The target is a transcriptional regulator of the BadM/Rrf2 family, from Actinomycetota.

Target sequence: MRLSARVDYALRAAVELTSVGEEWLSAEKVAGAQKIPGKFCESILLQLRRGGLIESRRGPDGGHRLARPAKEISLADVIRVVDGPLVGVRGQRPEHVDYDGTAAALRDVWIALRASERKILESVTLADVAGGKLPAAVRKLAADPAAWR

Starting minibinder sequence: SENLTIRESQRLMRRLMRELRRLLREYEESGYRSRRIEREIRETAQEIKEVEDRFFIQYPNATEKDAEYNAVLKLFIEFLKDYYAFREEVALLQ

Folding the sequences together gives this model.
């Protein structure tokens, strides 16, 4: 799966908010820490707030922080808020792509790929990433030399 | 991958945003019922996301003090607002 710049920035912002616990961080501090363009970071944080993943408070001591415990927010939760459902073949859901004849089975291949990607993204939380301790299954996949060829 | 100047990116984004807004108006006029228009909106949005991705890769060190760079960022922010409103509308109708 290709991660968009928007998704990448949103994950960076969410992990930065995780790293400070219950403190409120300004959009400027989040953007500076993760090298996100300031106004773009503000719009991403708004998406995360409207999606229920962060809360915001006005004023000089305000800012942004996670709305729920980091261990309860998966990477998939962040992606769905920012980018919506995973996109299949040519921007369509795999179950809606027509394949004819001998190619008919390709539809099921794409569905299975989507299911596998979702399983991984739903298994990893913001707490896992910020703490540097990923689920064992994910660590094992990332350590496999075949993944690096 | 196609490398665009900042001005070329701005022109492309302006064209895509015009098309997106036209489609959003047509979708509203259809009573939010046309699957064809919904598909075209999603396809146009995907093109915009690709421009966005390439832009941030190509100009990682540009600053918001650069007026041309900032003008493109503004278009990305406008896209976020318009497309988010569309996603909310579709979710309410499901």
């Amino acid at each position: 799966m290709r991660l968009s710049a928007r998704v990448d920035y949103a994950l960076r912002a969410a992990v930065e908010l995780t790293s400070v616990g219950e403190e409120w961080l300004s959009a400027e501090k989040v953007a500076g820490a993760q090298k996100i363009p300031g106004k773009f970071c503000e719009s991403i944080l708004l998406q995360l707030r409207r999606g229920g993943l962060i809360e915001s408070r006005r004023g000089p001591d305000g800012g942004h922080r996670l709305a729920r415990p980091a261990k309860e927010i998966s990477l998939a939760d962040v992606i769905r808020v920012v980018d919506g459902p995973l996109v299949g073949v040519r921007g369509q859901r795999p179950e809606h792509v027509d394949y004819d004849g001998t190619a008919a089975a390709l539809r099921d291949v794409w569905i299975a790929l989507r299911a596998s990607e979702r399983k991984i993204l739903e298994s990893v939380t913001l707490a896992d990433v910020a703490g540097g301790k990923l689920p064992a299954a994910v660590r094992k996949l990332a350590a496999d030399p075949a993944a690096w060829r | 991958s196609e490398n665009l100047t900042i001005r070329e990116s701005q022109r492309l984004m302006r064209r895509l945003m015009r098309e997106l807004r036209r489609l959003l108006r047509e979708y509203e006029e259809s009573g939010y019922r046309s699957r064809r228009i919904e598909r075209e909106i999603r396809e146009t949005a995907q093109e915009i996301k690709e421009v966005e991705d390439r832009f941030f890769i190509q100009y990682p060190n540009a600053t918001e003090k650069d007026a041309e760079y900032n003008a493109v960022l503004k278009l990305f922010i406008e896209f976020l607002k318009d497309y988010y409103a569309f996603r909310e509308e579709v979710a309410l109708l499901q």

All structures and effects on binding described here are computed predictions, not measurements.

For this binder, isoleucine 77 to valine with glutamate 88 to lysine is predicted to be binding-neutral. In helix 3, the shorter Val77 stays against target Ser43 and trades target Lys39 for Phe40, perhaps an even exchange. Binder position 88 gives up only a glancing touch on target Arg50. The starting design remains the incumbent.

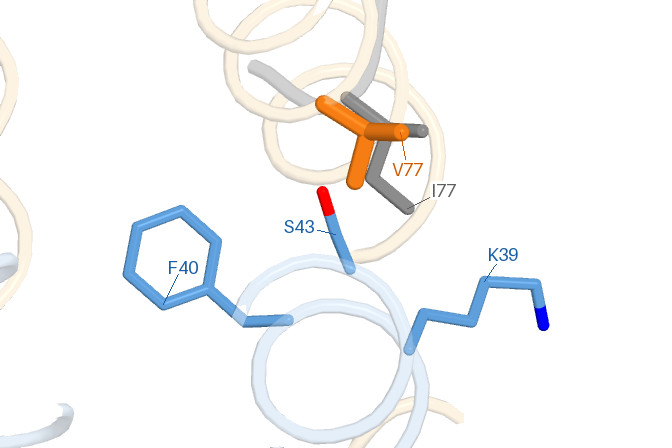
Isoleucine 77 to valine beside target Lys39, Phe40 and Ser43, with the old side chain gray, the new one orange and target residues blue. Throughout, dashed lines are the polar contacts of just the one model drawn; the text goes by what most predictions agree on, which may be fewer bonds.

The variant glutamate 52 to proline shows a loss in predicted affinity. Binder Glu52 lies against target Arg6 and Phe40 and forms a salt bridge with the arginine. Proline removes the charge and may distort helix 2, but the variant cannot be placed reliably on the target.

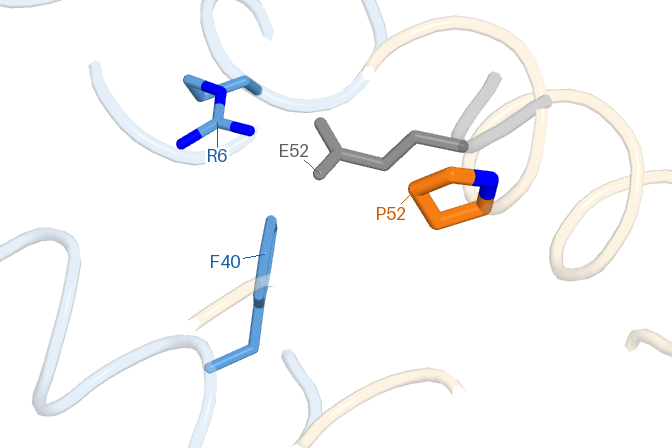
Glutamate 52 to proline, overlaid on the earlier pose, near target Arg6 and Phe40.

For glutamate 52 to aspartate with leucine 80 to tyrosine, the predicted outcome is a loss of affinity. Both original residues touch target Arg6, and the leucine also meets target Ser43 and Gln47. Aspartate may fall short or tyrosine may crowd the site; the new pose is too uncertain to tell.

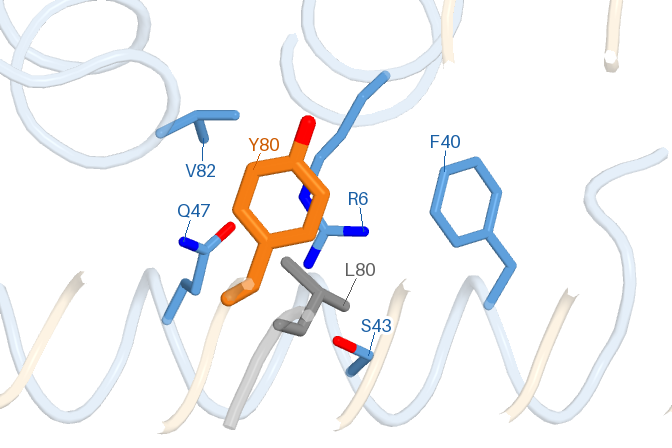
Leucine 80 to tyrosine among target Arg6, Phe40, Ser43, Gln47 and Val82.

Arginine 54 to glutamine is a probable wash in the prediction. This helix 2 position goes from no lasting contact to grazing target Arg2, so little seems at stake. The incumbent stays.

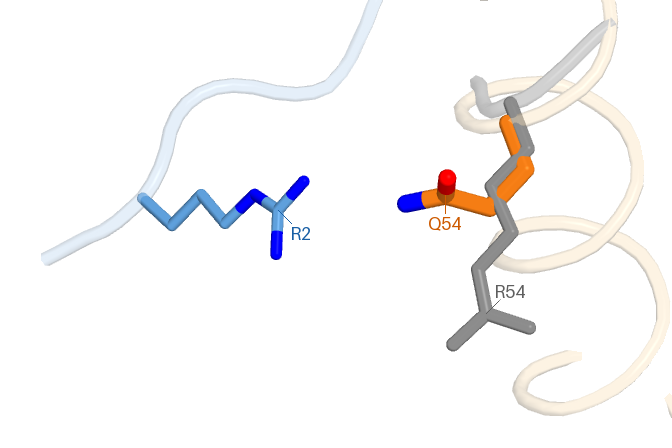
Arginine 54 to glutamine near target Arg2.

If glutamate 52 to lysine and phenylalanine 56 to valine go ahead, the incumbent is expected to remain the better binder. No dependable pose emerges. Lysine could repel target Arg6, while valine probably cannot cover target Ala5, Tyr9 and Phe40 as the binder's aromatic ring does.

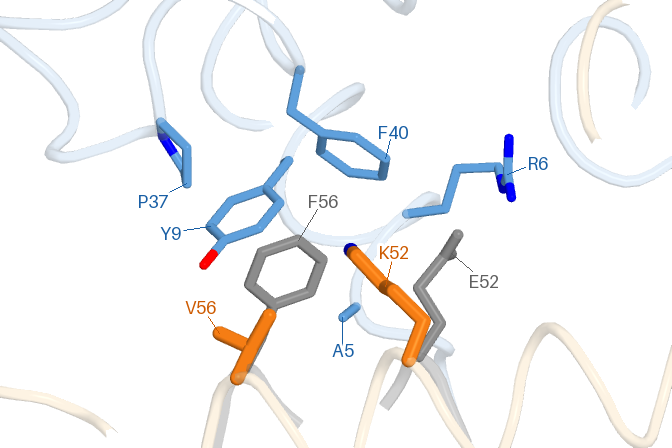
Phenylalanine 56 to valine and glutamate 52 to lysine, overlaid on the earlier pose, near target Ala5, Arg6, Tyr9 and Phe40.

Introduced together, aspartate 53 to glutamate and phenylalanine 56 to aspartate are a predicted setback for binding. Binder Asp53 rests on target Ser4 and hydrogen-bonds to the backbone of target Ala5. The new contacts are unresolved, but a longer side chain may strain that bond, and aspartate seems ill suited to the hydrophobic patch beneath binder Phe56.

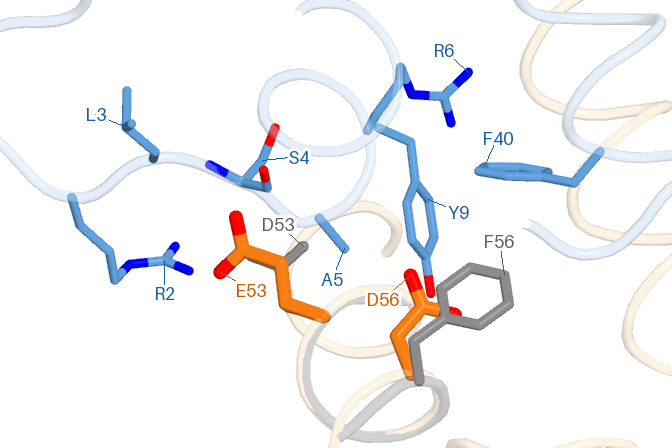
Phenylalanine 56 to aspartate and aspartate 53 to glutamate, overlaid on the earlier pose, near target Ser4, Ala5, Tyr9 and Phe40.

For this binder, aspartate 53 to serine with tyrosine 84 to tryptophan is predicted to help binding. Serine keeps the backbone bond to target Ala5 while letting go of Ser4. In helix 3, where tyrosine lies only against target Arg50, tryptophan also covers target Gln47, Gly51 and Val81. The broader ring is a plausible cause, though neither mutation is tested alone. Both enter the incumbent.

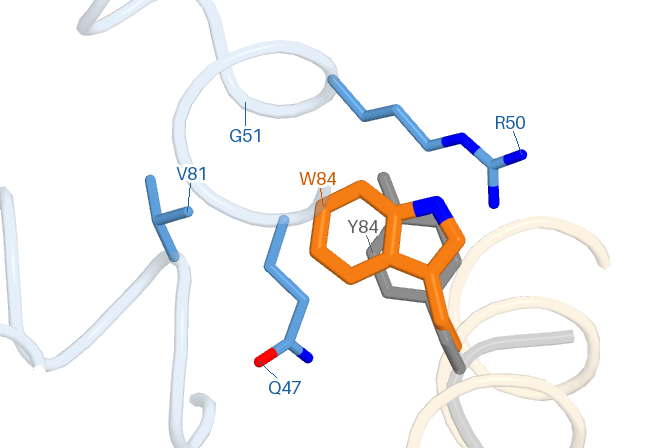
Tyrosine 84 to tryptophan beside target Gln47, Arg50, Gly51 and Val81.

The variant glutamate 52 to glutamine with tryptophan 84 to arginine shows a large loss in predicted affinity. Glutamine cannot form the salt bridge to target Arg6, and arginine replaces a broad ring with a positive charge beside target Arg50. Either could matter, and there is no trustworthy pose to consult.

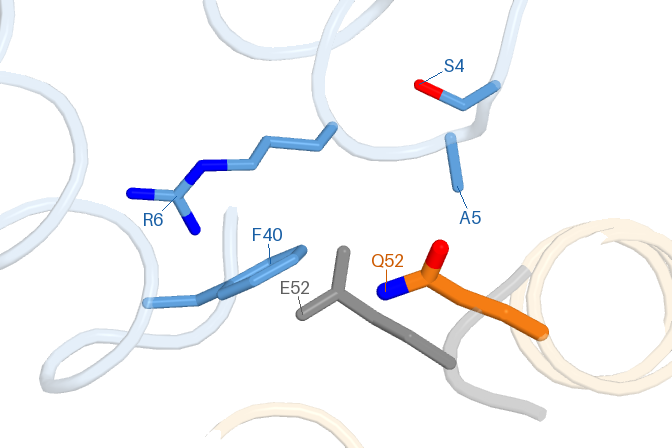
Glutamate 52 to glutamine near target Ser4, Ala5, Arg6 and Phe40.

For lysine 49 to leucine with glutamate 64 to histidine, the computed outcome is a loss of affinity. Binder Lys49, in helix 2, holds target Asp83 through a salt bridge and a backbone hydrogen bond, neither available to leucine's side chain. The binder's loop residue Glu64 bonds to the backbone of target Gly38 and Lys39. Both attachments may suffer, though the variant's placement is uncertain.

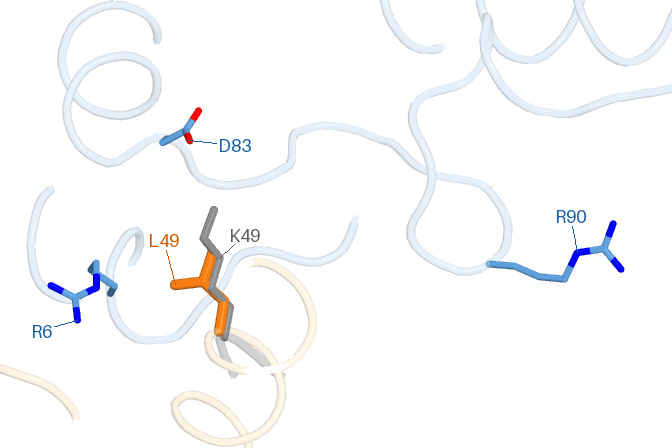
Lysine 49 to leucine near target Arg6, Asp83 and Arg90.

Tryptophan 84 to aspartate with arginine 87 to aspartate is modelled as a large impairment. Binder Arg87 reaches from helix 3 to hydrogen-bond with the backbone of target Arg80 and Val81. Short acids probably replace neither that reach nor the tryptophan's packing, and no clear pose is found.

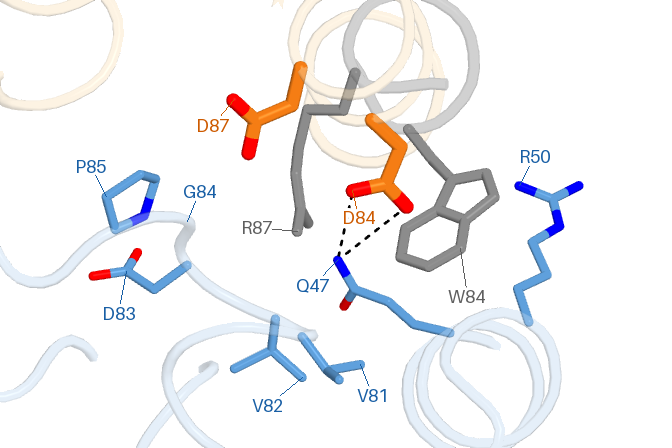
Tryptophan 84 and arginine 87, each to aspartate, near target Gln47, Arg50, Val81 and Asp83.

If glutamine 46 to glutamate and serine 53 to aspartate go ahead, the incumbent is expected to be matched as a binder. Both new acids in helix 2 form salt bridges with target Arg2. Binder position 46, previously unengaged, also meets target Gly91, while the aspartate regains target Ser4 and keeps the Ala5 bond. Losses may offset this: binder Lys49 gives up its packing and backbone bond with target Asp83, and binder Glu52 its packing with target Arg6. The variant is set aside.

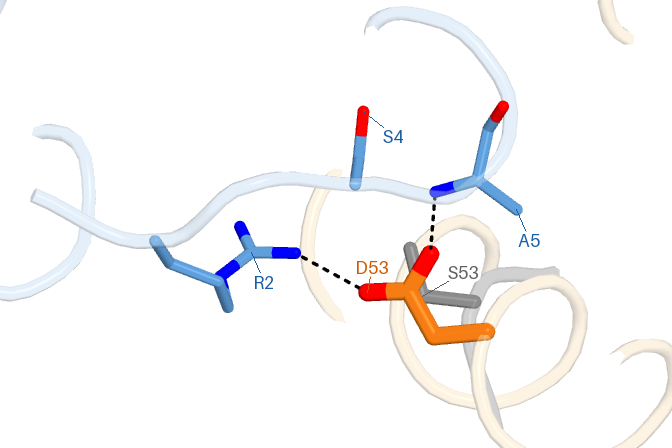
Serine 53 to aspartate beside target Arg2, Ser4 and Ala5.

Introduced into this binder, leucine 73 to lysine with tryptophan 84 to valine is a major setback for predicted binding. Binder Leu73, in helix 3, covers target Pro37 and Phe40, an unlikely home for a charge, and valine offers much less surface than tryptophan. Lost packing is plausible at both sites, although the new arrangement is unresolved.

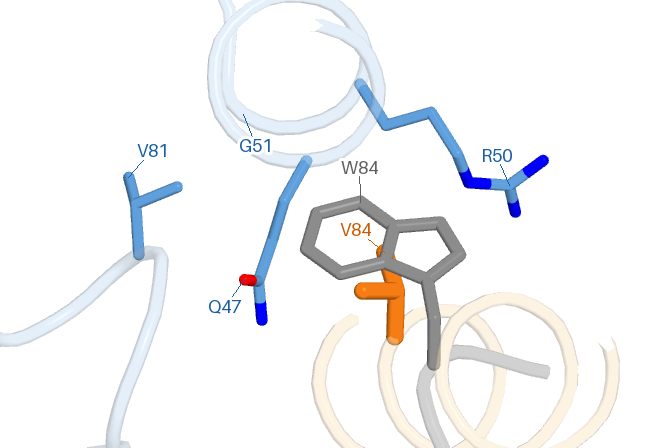
Tryptophan 84 to valine near target Gln47, Arg50, Gly51 and Val81.

For this binder, glutamine 46 to glutamate with lysine 81 to glutamate is predicted to help binding. Neither original residue keeps a contact with the target. Binder Glu46 only brushes target Gly91, whereas binder Glu81, in helix 3, forms a salt bridge with target Arg50. That charge pairing is the likelier explanation, but it is not isolated. Both mutations join the incumbent.

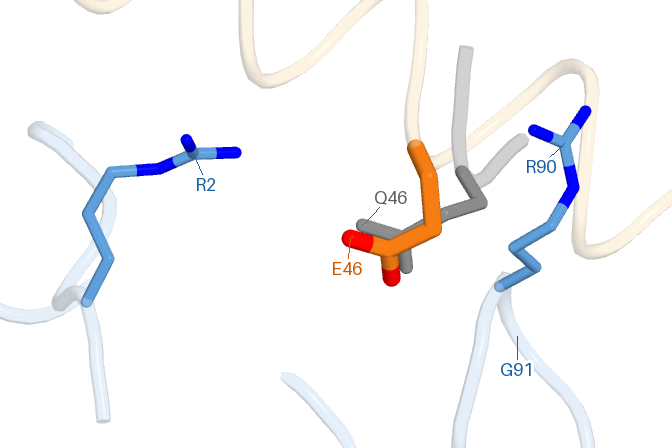
Glutamine 46 to glutamate near target Arg2, Arg90 and Gly91.

The variant leucine 80 to histidine shows a large gain in predicted affinity and becomes the incumbent. Histidine keeps leucine's contacts with target Arg6 and Phe40 and drops Gln47. Binder Glu64 now meets target Pro37, binder Ile77 meets target Phe40, and binder Arg87 bonds to the backbone of target Val82. Meanwhile, target Arg6 loses its packing with binder Glu52 and Phe79, and its salt bridge to the former. A compact polar ring may sit better beside an arginine and an aromatic, but these mixed changes do not explain the size of the gain.

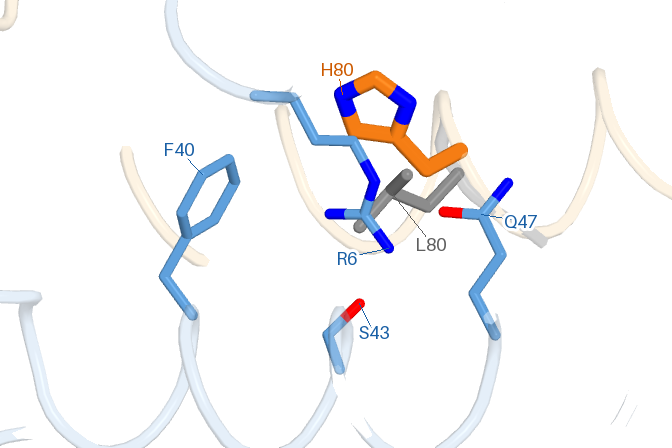
Leucine 80 to histidine among target Arg6, Phe40, Ser43 and Gln47.

For phenylalanine 76 to leucine, the predicted outcome is no change in affinity. Either side chain only skims target Phe40 from helix 3, suggesting that the ring is dispensable. Binder Glu52 gains a bond to the backbone of target Arg6, and binder Glu64 slips off target Pro37. The incumbent keeps its phenylalanine.

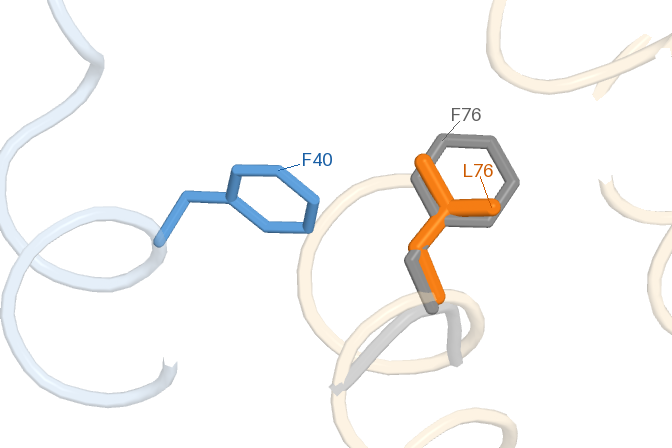
Phenylalanine 76 to leucine near target Phe40.

Lysine 65 to tyrosine is modelled as a probable wash and is not kept. Neither residue at this binder loop position engages the target consistently, which likely explains the indifference.

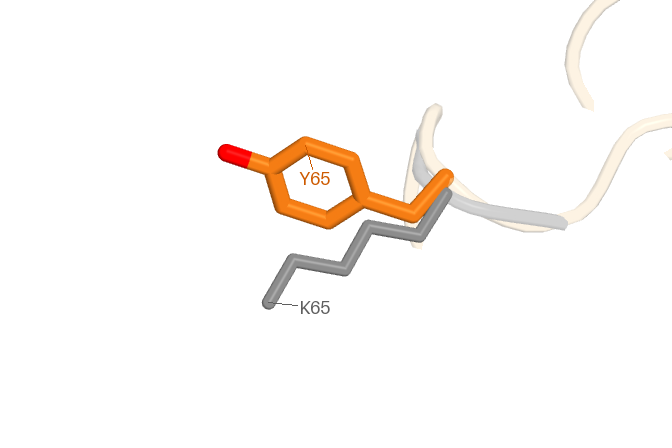
Lysine 65 to tyrosine, with no target residue close enough to draw.

If arginine 42 to isoleucine and arginine 87 to histidine go ahead, the incumbent is expected to remain the better binder. Binder position 42, in helix 2, has no stable target contact either way. Binder Arg87 bonds to the backbone of target Arg80, Val81 and Val82 and leans on Asp83, whereas histidine lies against target Pro85 and Leu86. Binder His80 also loses target Phe40, and binder Trp84 loses target Gln47. The missing hydrogen bonds are the likely cause, though the isoleucine cannot be excluded.

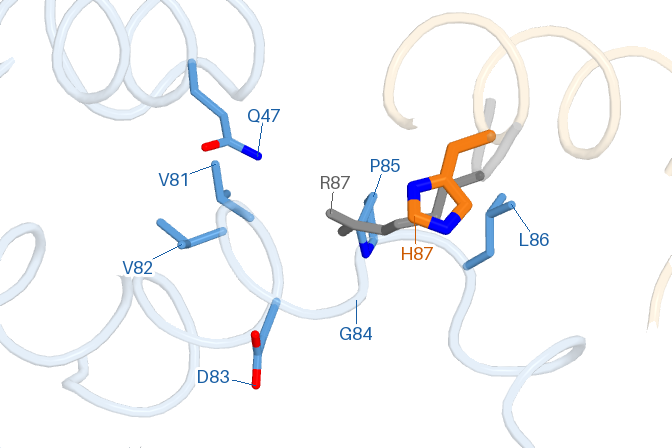
Arginine 87 to histidine near target Val81, Val82, Asp83, Pro85 and Leu86.

The best design overall carries glutamine 46 to glutamate, aspartate 53 to serine, leucine 80 to histidine, lysine 81 to glutamate and tyrosine 84 to tryptophan. It is predicted to bind far better than the start, with a confidently modelled interface.

Final sequence: SENLTIRESQRLMRRLMRELRRLLREYEESGYRSRRIEREIRETAEEIKEVESRFFIQYPNATEKDAEYNAVLKLFIEFHEDYWAFREEVALLQ

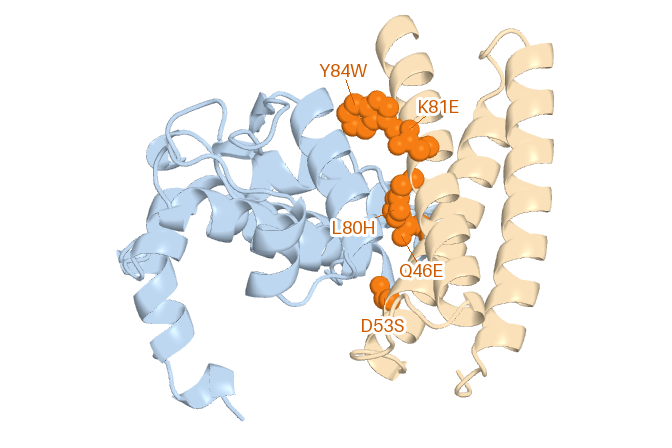
The final complex, with the target pale blue, the binder pale orange and side chains that differ from the start as orange spheres.

The predictions favor a binder that surrounds target Phe40 and its neighbors with rings and nonpolar side chains, here Phe56, Leu73, Ile77 and His80. The histidine is the only improvement traced to a single mutation. At target Arg50, they favor a broad aromatic at binder position 84 and an acid at 81, though each arrives with another mutation.

Polar side chains complete the favored interface, often by bonding to target backbone: binder Ser53 or Asp53 at target Ala5, binder Glu64 at target Gly38 and Lys39, and the long binder Arg87 at target Arg80 through Val82. Binder Lys49 pairs with target Asp83, and the untested binder Glu50 with target Arg2. Binder Glu52 is worth keeping, since every variant replacing it fares worse, even though the best design lacks its salt bridge.

The predictions disfavor proline at binder position 52 and, on the evidence of paired mutations, small or charged residues at 56 and 84, lysine at 73, shorter side chains at 87, and replacing Lys49 and Glu64 together. The mutations tried at binder positions 54, 65, 76 and 88 make little predicted difference.